# A nanobody against a DUF2785 protein, substitution by substitution

The surface our binder covers is mostly helical, with short stretches of loop at its edges, and it mixes charged and polar side chains with several aromatic rings. It belongs to a DUF2785 domain-containing protein from Paenibacillaceae, of which our sequence may be just one domain.

Here is the target: MHFKLGETNTDSVFTRSFSMLVIPLLIMKHRESPFLSKEQIQQIKEKVFHSLQEERDYRGYDEEKGWAHAIAHAADALDDLAQCSELDKNDLITILDLVYEKMTITDRIYSDGEDERMVRPIISVLNRKMLSQTYVEQWIQSFGDVEKSSEFLPAFKQKNNIKNFLKSLYFRVKFYKVDADLCPTIEHTLFKFEKVYYS

And here is the starting nanobody: EVQLVESGGGLVQAGGSLRLSCAASGFIESIFRTTWYRQAPGKEREWVAAIGTRRLTDYADSVKGRFTISRDNSKNTVYLQMNSLKPEDTAVYYCNVRARTDPGGFSDYWGQGTQVTVSS

Predicted structure:
Amino acid sequence: MHFKLGETNTDSVFTRSFSMLVIPLLIMKHRESPFLSKEQIQQIKEKVFHSLQEERDYRGYDEEKGWAHAIAHAADALDDLAQCSELDKNDLITILDLVYEKMTITDRIYSDGEDERMVRPIISVLNRKMLSQTYVEQWIQSFGDVEKSSEFLPAFKQKNNIKNFLKSLYFRVKFYKVDADLCPTIEHTLFKFEKVYYS
Amino acid sequence: EVQLVESGGGLVQAGGSLRLSCAASGFIESIFRTTWYRQAPGKEREWVAAIGTRRLTDYADSVKGRFTISRDNSKNTVYLQMNSLKPEDTAVYYCNVRARTDPGGFSDYWGQGTQVTVSS
């Protein structure tokens, strides 16, 4: 029976991508006319958080485009979840920390707009008005305080990811009407990475 | 199996202080975040304070300036220092930890709670 190849008609990679694509639409409809229970929202939240926390799935992937699409889908899902009233302060803090972890990786430089996609859930968290401006400022500042690898290439890759993310965040905060004034904090954090060029 | 043990609760007069502890037993590879919640009888559970992996902290407005959350990395323990206690602070205090305990990812763990009673 080698003609059948052992695959089913349901492509597991396609099904996984389809589920992540459906989550934003599902959450959007829930926000318009609530129909999911708090428990169902919690289950969806954990699915999305798990997909971002499973480094095995991302680190073992050699296809850069597959990696970029997985991060982009997760960013969209985080953005939709951040807008759900069912997520509390604790959940919004978790979203910020997940984005921090993904934007501070050392094993590759993002090149497919992942930084711009990951800014979206941050803006949504800010618009929830549940986190203090002091906390958000500390979170931004922490990008300047990452523990640096003793090896050049991992440190270089991490630095590039951080700089790109902070520049994308800066643009949205400066030119998008966000109530909190975060531009000085982002500027000071970015300056920590540019001392050689400006001294 | 991971268990969280809250301690340090008790009865205290208004204006007094208590220090709550949240200690984890069992294997924990890493802690992502620790959060204190509280619940008074007949009321909804209230978020109180949280501390993340980089010592980032935030507080509910009702406790800001009076409560301080901190972490002892050597003991894998999180503390909530509660000063200037008011009768309104009377509640069961719960610790919630998001932690990695296996290679599969992070999960949320809850303690059983510790009673804090503030008398006038």
């Amino acid at each position: 029976m080698h003609f059948k190849l052992g695959e089913t008609n349901t492509d597991s990679v396609f099904t996984r991508s389809f589920s992540m694509l459906v989550i934003p639409l599902l959450i959007m409809k829930h926000r318009e006319s609530p129909f999911l229970s708090k428990e169902q929202i919690q289950q969806i939240k954990e699915k999305v958080f798990h997909s971002l926390q499973e480094e095995r799935d991302y680190r073992g992937y050699d296809e850069e485009k597959g990696w970029a699409h997985a991060i982009a889908h997760a960013a969209d899902a985080l953005d939709d979840l951040a807008q759900c009233s069912e997520l509390d302060k604790n959940d919004l803090i978790t979203i910020l920390d997940l984005v921090y972890e993904k934007m501070t990786i050392t094993d590759r430089i993002y090149s497919d707009g992942e930084d711009e996609r990951m800014v979206r859930p941050i803006i949504s968290v800010l618009n929830r008005k549940m986190l203090s401006q002091t906390y958000v400022e500390q979170w931004i500042q922490s990008f300047g305080d990452v523990e640096k690898s003793s090896e050049f290439l991992p440190a270089f890759k991490q630095k590039n990811n951080i700089k790109n993310f902070l520049k994308s965040l800066y643009f949205r905060v400066k030119f998008y009407k966000v109530d909190a004034d975060l531009c000085p904090t982002i500027e000071h954090t970015l300056f920590k990475f540019e001392k050689v060029y400006y001294s | 199996e991971v268990q969280l043990v809250e301690s340090g609760g008790g009865l205290v007069q208004a204006g007094g202080s208590l220090r709550l502890s949240c200690a984890a037993s069992g294997f924990i590879e890493s802690i992502f975040r620790t959060t204190w919640y509280r619940q008074a009888p007949g009321k909804e559970r209230e978020w109180v304070a949280a501390i993340g992996t980089r010592r980032l902290t935030d507080y509910a407005d009702s406790v800001k300036g009076r409560f301080t959350i901190s972490r002892d990395n050597s003991k894998n323990t999180v503390y909530l220092q509660m000063n200037s206690l008011k009768p309104e602070d009377t509640a069961v205090y719960y610790c919630n930890v998001r932690a990695r305990t296996d290679p599969g990812g992070f999960s949320d763990y809850w303690g059983q709670g510790t009673q804090v009673t503030v008398s006038s």

We number residues sequentially along each chain, without an antibody numbering scheme. Every structure and outcome you will meet comes from computation, and none from experiment. Each trial starts from the best design so far, which we call the baseline.

## Asp58 to Trp

We begin with binder Asp58 to Trp, and the predicted consequence for complex formation is a large loss. In CDR2, Asp58 forms a salt bridge with target Lys89, hydrogen bonds to the side chain and backbone of target Ser132, and rests against target Tyr135. The variant has no reliable placement on the target. A bulky, uncharged indole is probably a poor substitute for a carboxylate here. We keep Asp58.

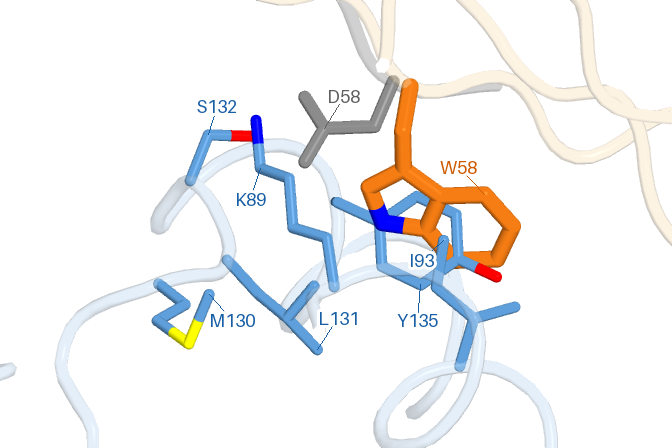
Asp58 to Trp, laid onto the baseline pose, with the old side chain gray, the new one orange, and target residues including Lys89, Ser132 and Tyr135 blue. Only one of the repeated predictions is pictured each time, with dashes for its possible hydrogen bonds; the text counts only contacts that most of the models share.

## Leu56 to Ile, Arg100 to Lys and Asp108 to Glu

For predicted binding, the combination of binder Leu56 to Ile, Arg100 to Lys and Asp108 to Glu is inconsequential. Ile56, in CDR2, lies against target Tyr135, Gln138 and Trp139, just as leucine does. In CDR3, Lys100 gives up arginine's hydrogen bond to the backbone of target Gln53. Asp108 already sits near a like charge, target Glu46, and Glu108 approaches target Asp91 as well. Small effects could be cancelling, and we carry none of these forward.

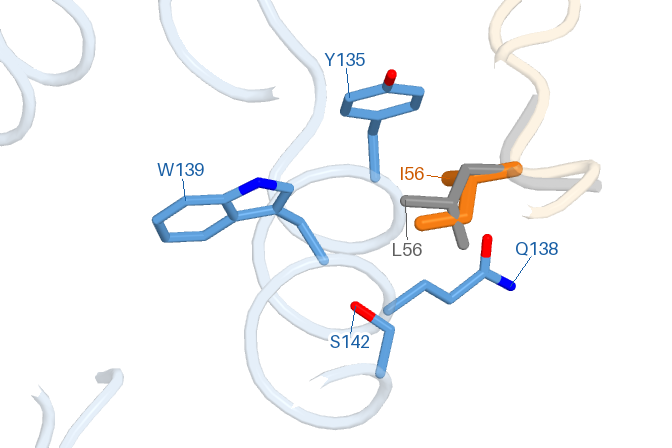
Leu56 to Ile beside target Tyr135, Gln138 and Trp139.

## Arg98 to Tyr, Gly104 to Asn and Gly105 to Arg

As for Arg98 to Tyr, Gly104 to Asn and Gly105 to Arg, all in CDR3, the binder ends up with better predicted binding. Position 98 trades a salt bridge with target Glu46 and a hydrogen bond to target Gln53 for packing against target Thr94. Position 104, which only grazed the target, now makes a backbone hydrogen bond to target His50. Arg105 also leans on His50, replacing glycine's backbone bond to target Glu54. Elsewhere, binder Asn96 loses its hydrogen bond to target Asn90.

The added packing may outweigh the lost polar contacts, but we cannot credit any single substitution. All three enter the baseline.

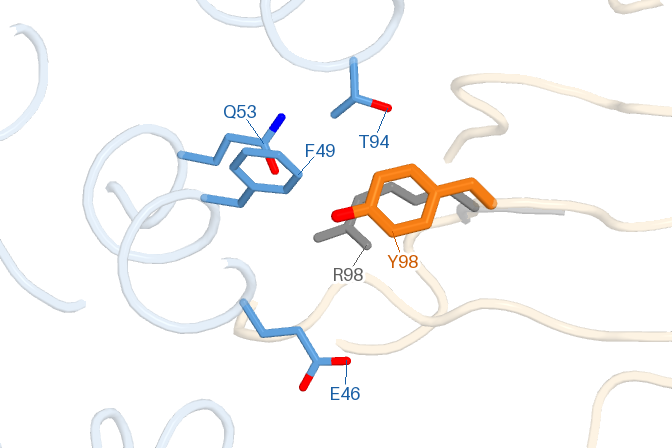
Arg98 to Tyr among target Glu46, Phe49, Gln53 and Thr94.

## Arg100 to Ser

We build the Arg100 to Ser variant from this new baseline, and it is predicted to be the weaker binder. Arg100 now only brushes target Gln53, and serine makes no lasting contact. Binder Phe32 also loses its packing against target Glu101.

Such small changes hardly explain the drop. Since lysine was tolerated in combination, length or positive charge may be useful at this CDR3 position. Arg100 stays.

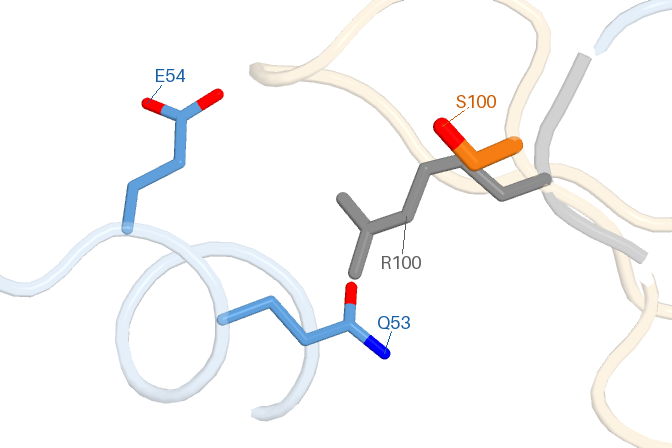
Arg100 to Ser near target Gln53 and Glu54.

## Asn96 to Arg

Assuming the binder acquires Asn96 to Arg, the complex is expected to be much less stable. Asn96, at the base of CDR3, has only a glancing contact with target Asn90, yet with arginine no convincing complex emerges. Perhaps there is no room for a long, charged side chain where other binder residues gather around Asn90. We retain the asparagine.

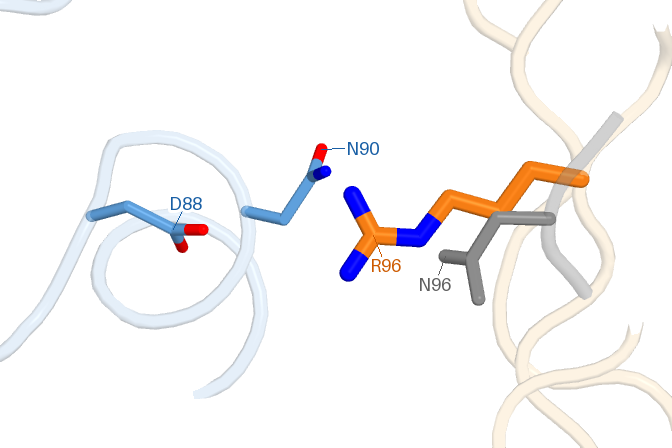
Asn96 to Arg near target Asp88 and Asn90.

## Leu56 to His

Next comes binder Leu56 to His, and the computed consequence is a large loss. Leucine nestles against target Tyr135, Gln138 and Trp139, while the histidine variant cannot be placed with confidence. Recall that isoleucine preserved those contacts. This largely aromatic patch seems to prefer an aliphatic partner to a polar ring, and Leu56 remains.

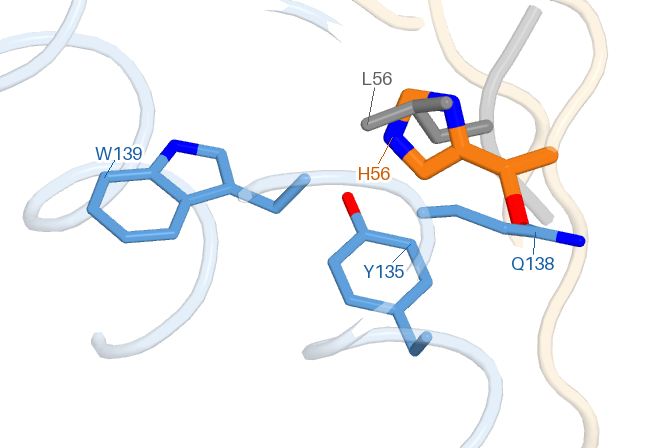
Leu56 to His with target Tyr135, Gln138 and Trp139.

## Asp58 to Glu

For predicted binding to the target, Asp58 to Glu is beneficial. Glutamate keeps the hydrogen bonds to the backbone and side chain of target Ser132 and the contact with target Tyr135, and it now packs against Ser132 too. Notice that the salt bridge to target Lys89 disappears, as does the packing of binder Tyr98 on target Thr94.

The extra methylene plausibly seats the carboxylate more comfortably against the Ser132 loop, and that particular salt bridge appears dispensable. Glu58 joins the baseline.

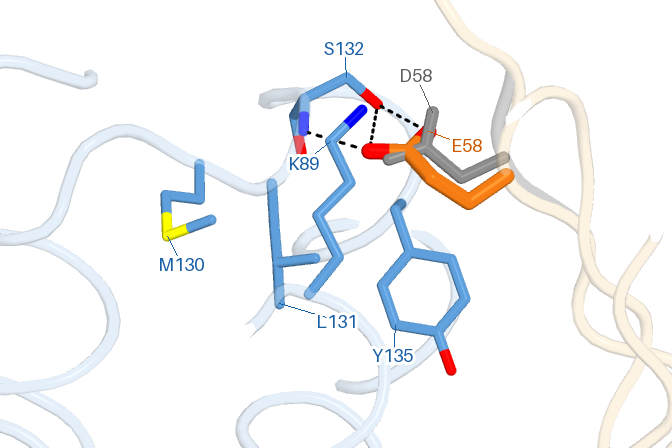
Asp58 to Glu between target Lys89, Ser132 and Tyr135.

## Thr35 to Leu

As for Thr35 to Leu, the binder ends up binding far worse in the prediction. This CDR1 threonine both hydrogen bonds to target Asn90 and packs against it. With leucine, the model finds no dependable arrangement. Leucine lacks the hydroxyl and takes more space, and either could be the trouble. We stay with Thr35.

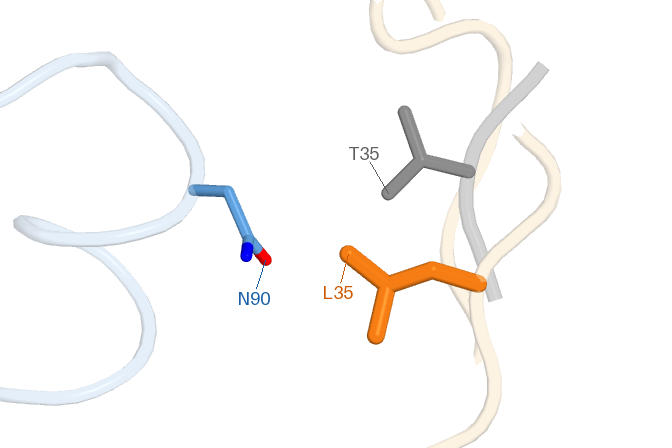
Thr35 to Leu next to target Asn90.

## Glu58 to Leu

The Glu58 to Leu variant is modelled as much the weaker binder. Leucine packs against target Ile93 and Tyr135 but cannot make glutamate's hydrogen bonds to target Ser132. Binder Arg33 gains contact with Ile93, while binder Arg105 comes away from target His50. Hydrophobic contact apparently does not repay the loss of the polar anchor, so Glu58 stays.

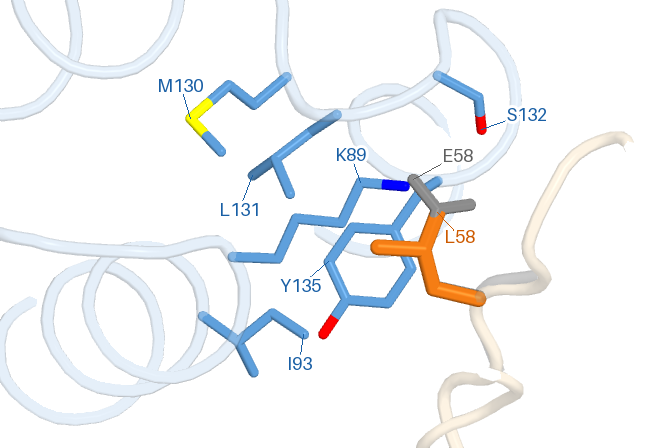
Glu58 to Leu among target Ile93, Ser132 and Tyr135.

## Arg33 to Lys, Arg54 to Ser and Tyr59 to Pro

If the binder acquires Arg33 to Lys, Arg54 to Ser and Tyr59 to Pro, the predicted complex is far less stable. In CDR1, Arg33 hydrogen bonds to target Asn90 and Thr94. In CDR2, Arg54 forms a salt bridge with target Asp97, lies against target Tyr100 and hydrogen bonds to target Ser142, while Tyr59 just skims target Lys89.

The variant has no trustworthy pose. Lysine offers fewer hydrogen-bond donors, serine lacks arginine's reach and charge, and proline may distort the strand, but we cannot apportion the blame. None is kept.

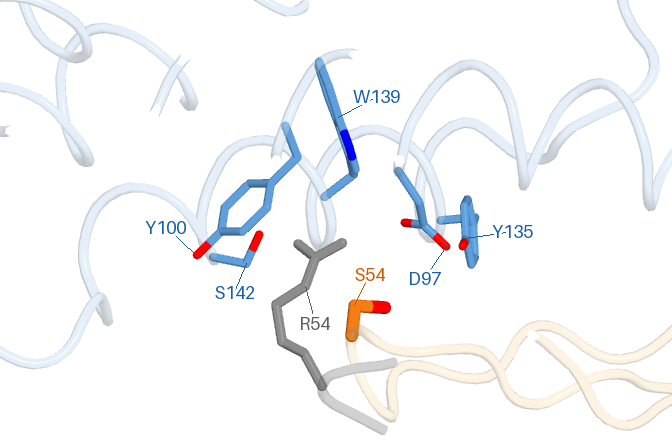
Arg54 to Ser, laid onto the baseline pose, with target Asp97, Tyr100 and Ser142.

## Glu58 to Asn

With binder Glu58 to Asn, the predicted consequence for complex formation is a large loss. Glutamate holds target Ser132 and touches target Tyr135, whereas the asparagine variant yields no credible complex. Asparagine is nearly the shape of the original aspartate and can still hydrogen bond. Taken with tryptophan and leucine, this suggests that the site wants a carboxylate specifically. We keep Glu58.

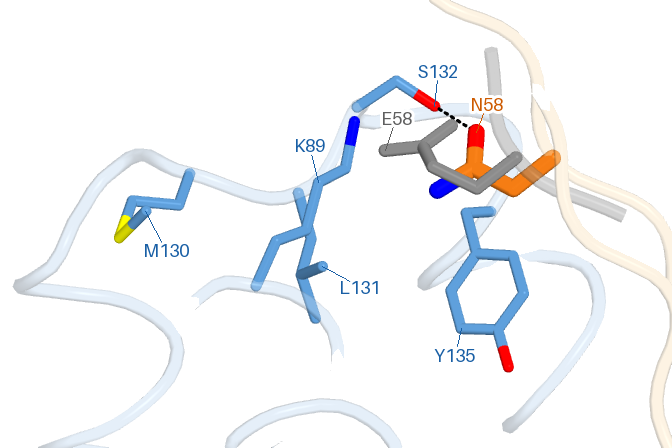
Glu58 to Asn near target Lys89, Ser132 and Tyr135.

## Asn104 to Gly

For computed binding, returning binder Asn104 to Gly makes no real difference. In the current baseline, asparagine only grazes target His50 and Glu54, and glycine grazes Glu54 alone. Binder Asp108 is also no longer close to target Glu46. This hints that the earlier CDR3 gain owed more to Tyr98, Arg105 or both. The baseline retains Asn104.

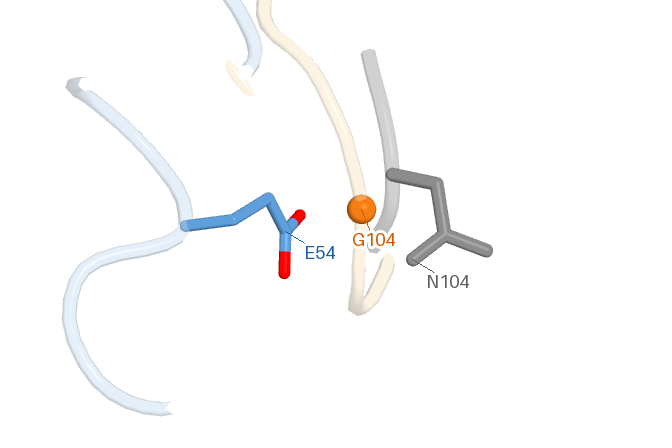
Asn104 to Gly beside target Glu54.

## Arg33 to Thr

As for Arg33 to Thr, the binder is expected to bind far worse. Arginine hydrogen bonds to the backbone and side chain of target Asn90 and to target Thr94. Threonine hardly reaches that helix. Binder Tyr98 picks up contact with target Phe49, but binder Phe32 leaves target Asp97 and binder Arg105 leaves target His50. Arginine's length and its guanidinium group probably both matter, and it stays.

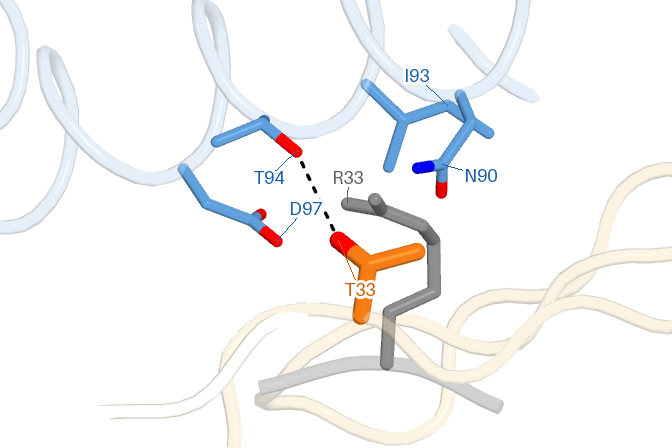
Arg33 to Thr facing target Asn90, Ile93, Thr94 and Asp97.

## Phe32 to Asn

We build Phe32 to Asn from the baseline, and it is predicted to be the stronger binder. This CDR1 phenylalanine lies against target Thr94 and Asp97, a polar setting for a hydrophobic ring. Asparagine instead hydrogen bonds to Asp97, and binder Thr53 now does so too, although binder Thr35 loses its packing on target Asn90. Giving the target's carboxylate hydrogen-bond donors is a likely source of the gain. Asn32 is carried forward.

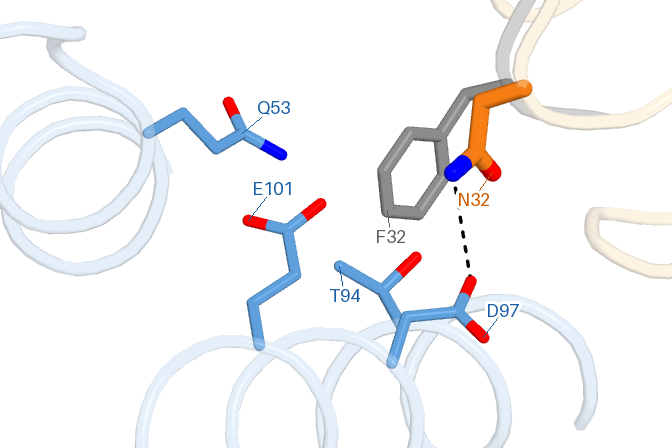
Phe32 to Asn with target Thr94, Asp97 and Glu101.

## Asn104 to His

Assuming the binder acquires Asn104 to His, the complex is predicted to be about as stable as before. Asparagine here rests against target Glu54, while histidine instead makes a backbone hydrogen bond to target His50. With glycine also tolerated, this CDR3 position seems to depend little on its side chain. We leave Asn104 in place.

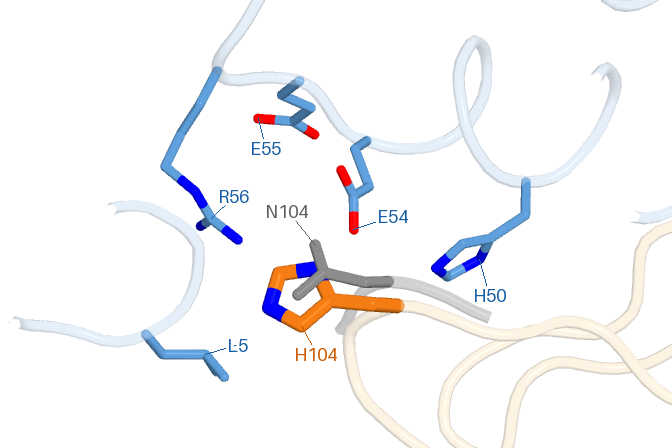
Asn104 to His near target His50 and Glu54.

## What this target wants from a binder

The best design overall comes from the Phe32 to Asn trial and carries Asn32, Glu58, Tyr98, Asn104 and Arg105. Its modelled interface is confident, and it is predicted to bind far better than the start.

Here is its sequence: EVQLVESGGGLVQAGGSLRLSCAASGFIESINRTTWYRQAPGKEREWVAAIGTRRLTEYADSVKGRFTISRDNSKNTVYLQMNSLKPEDTAVYYCNVYARTDPNRFSDYWGQGTQVTVSS

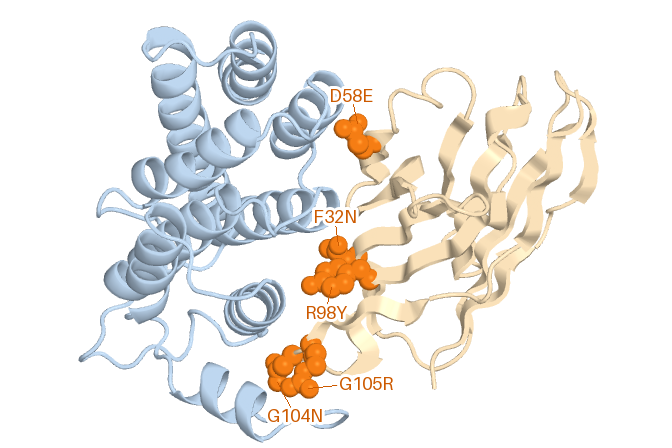
The final complex, with the target pale blue, the binder pale orange, and side chains that differ from the start as orange spheres.

The predictions favor a polar grip on the target helix bearing Asn90, Thr94 and Asp97. Binder Arg33 and Thr35 hold Asn90, supported by framework Tyr37 and Trp47, while binder Asn32, Thr53 and Arg54 converge on Asp97. Beside this, they favor an aliphatic residue at binder position 56 against target Tyr135 and Trp139, and a carboxylate at 58, preferably glutamate, against target Ser132.

In CDR3, they favor Tyr98 and Arg105, tested only as part of a group and lying by target Gln53 and His50, along with a long basic residue at 100. Position 104 is permissive.

What the predictions advise us to avoid is larger side chains at binder positions 35 and 96, short ones at 33 and 100, a polar ring at 56, and the loss of the negative charge at 58.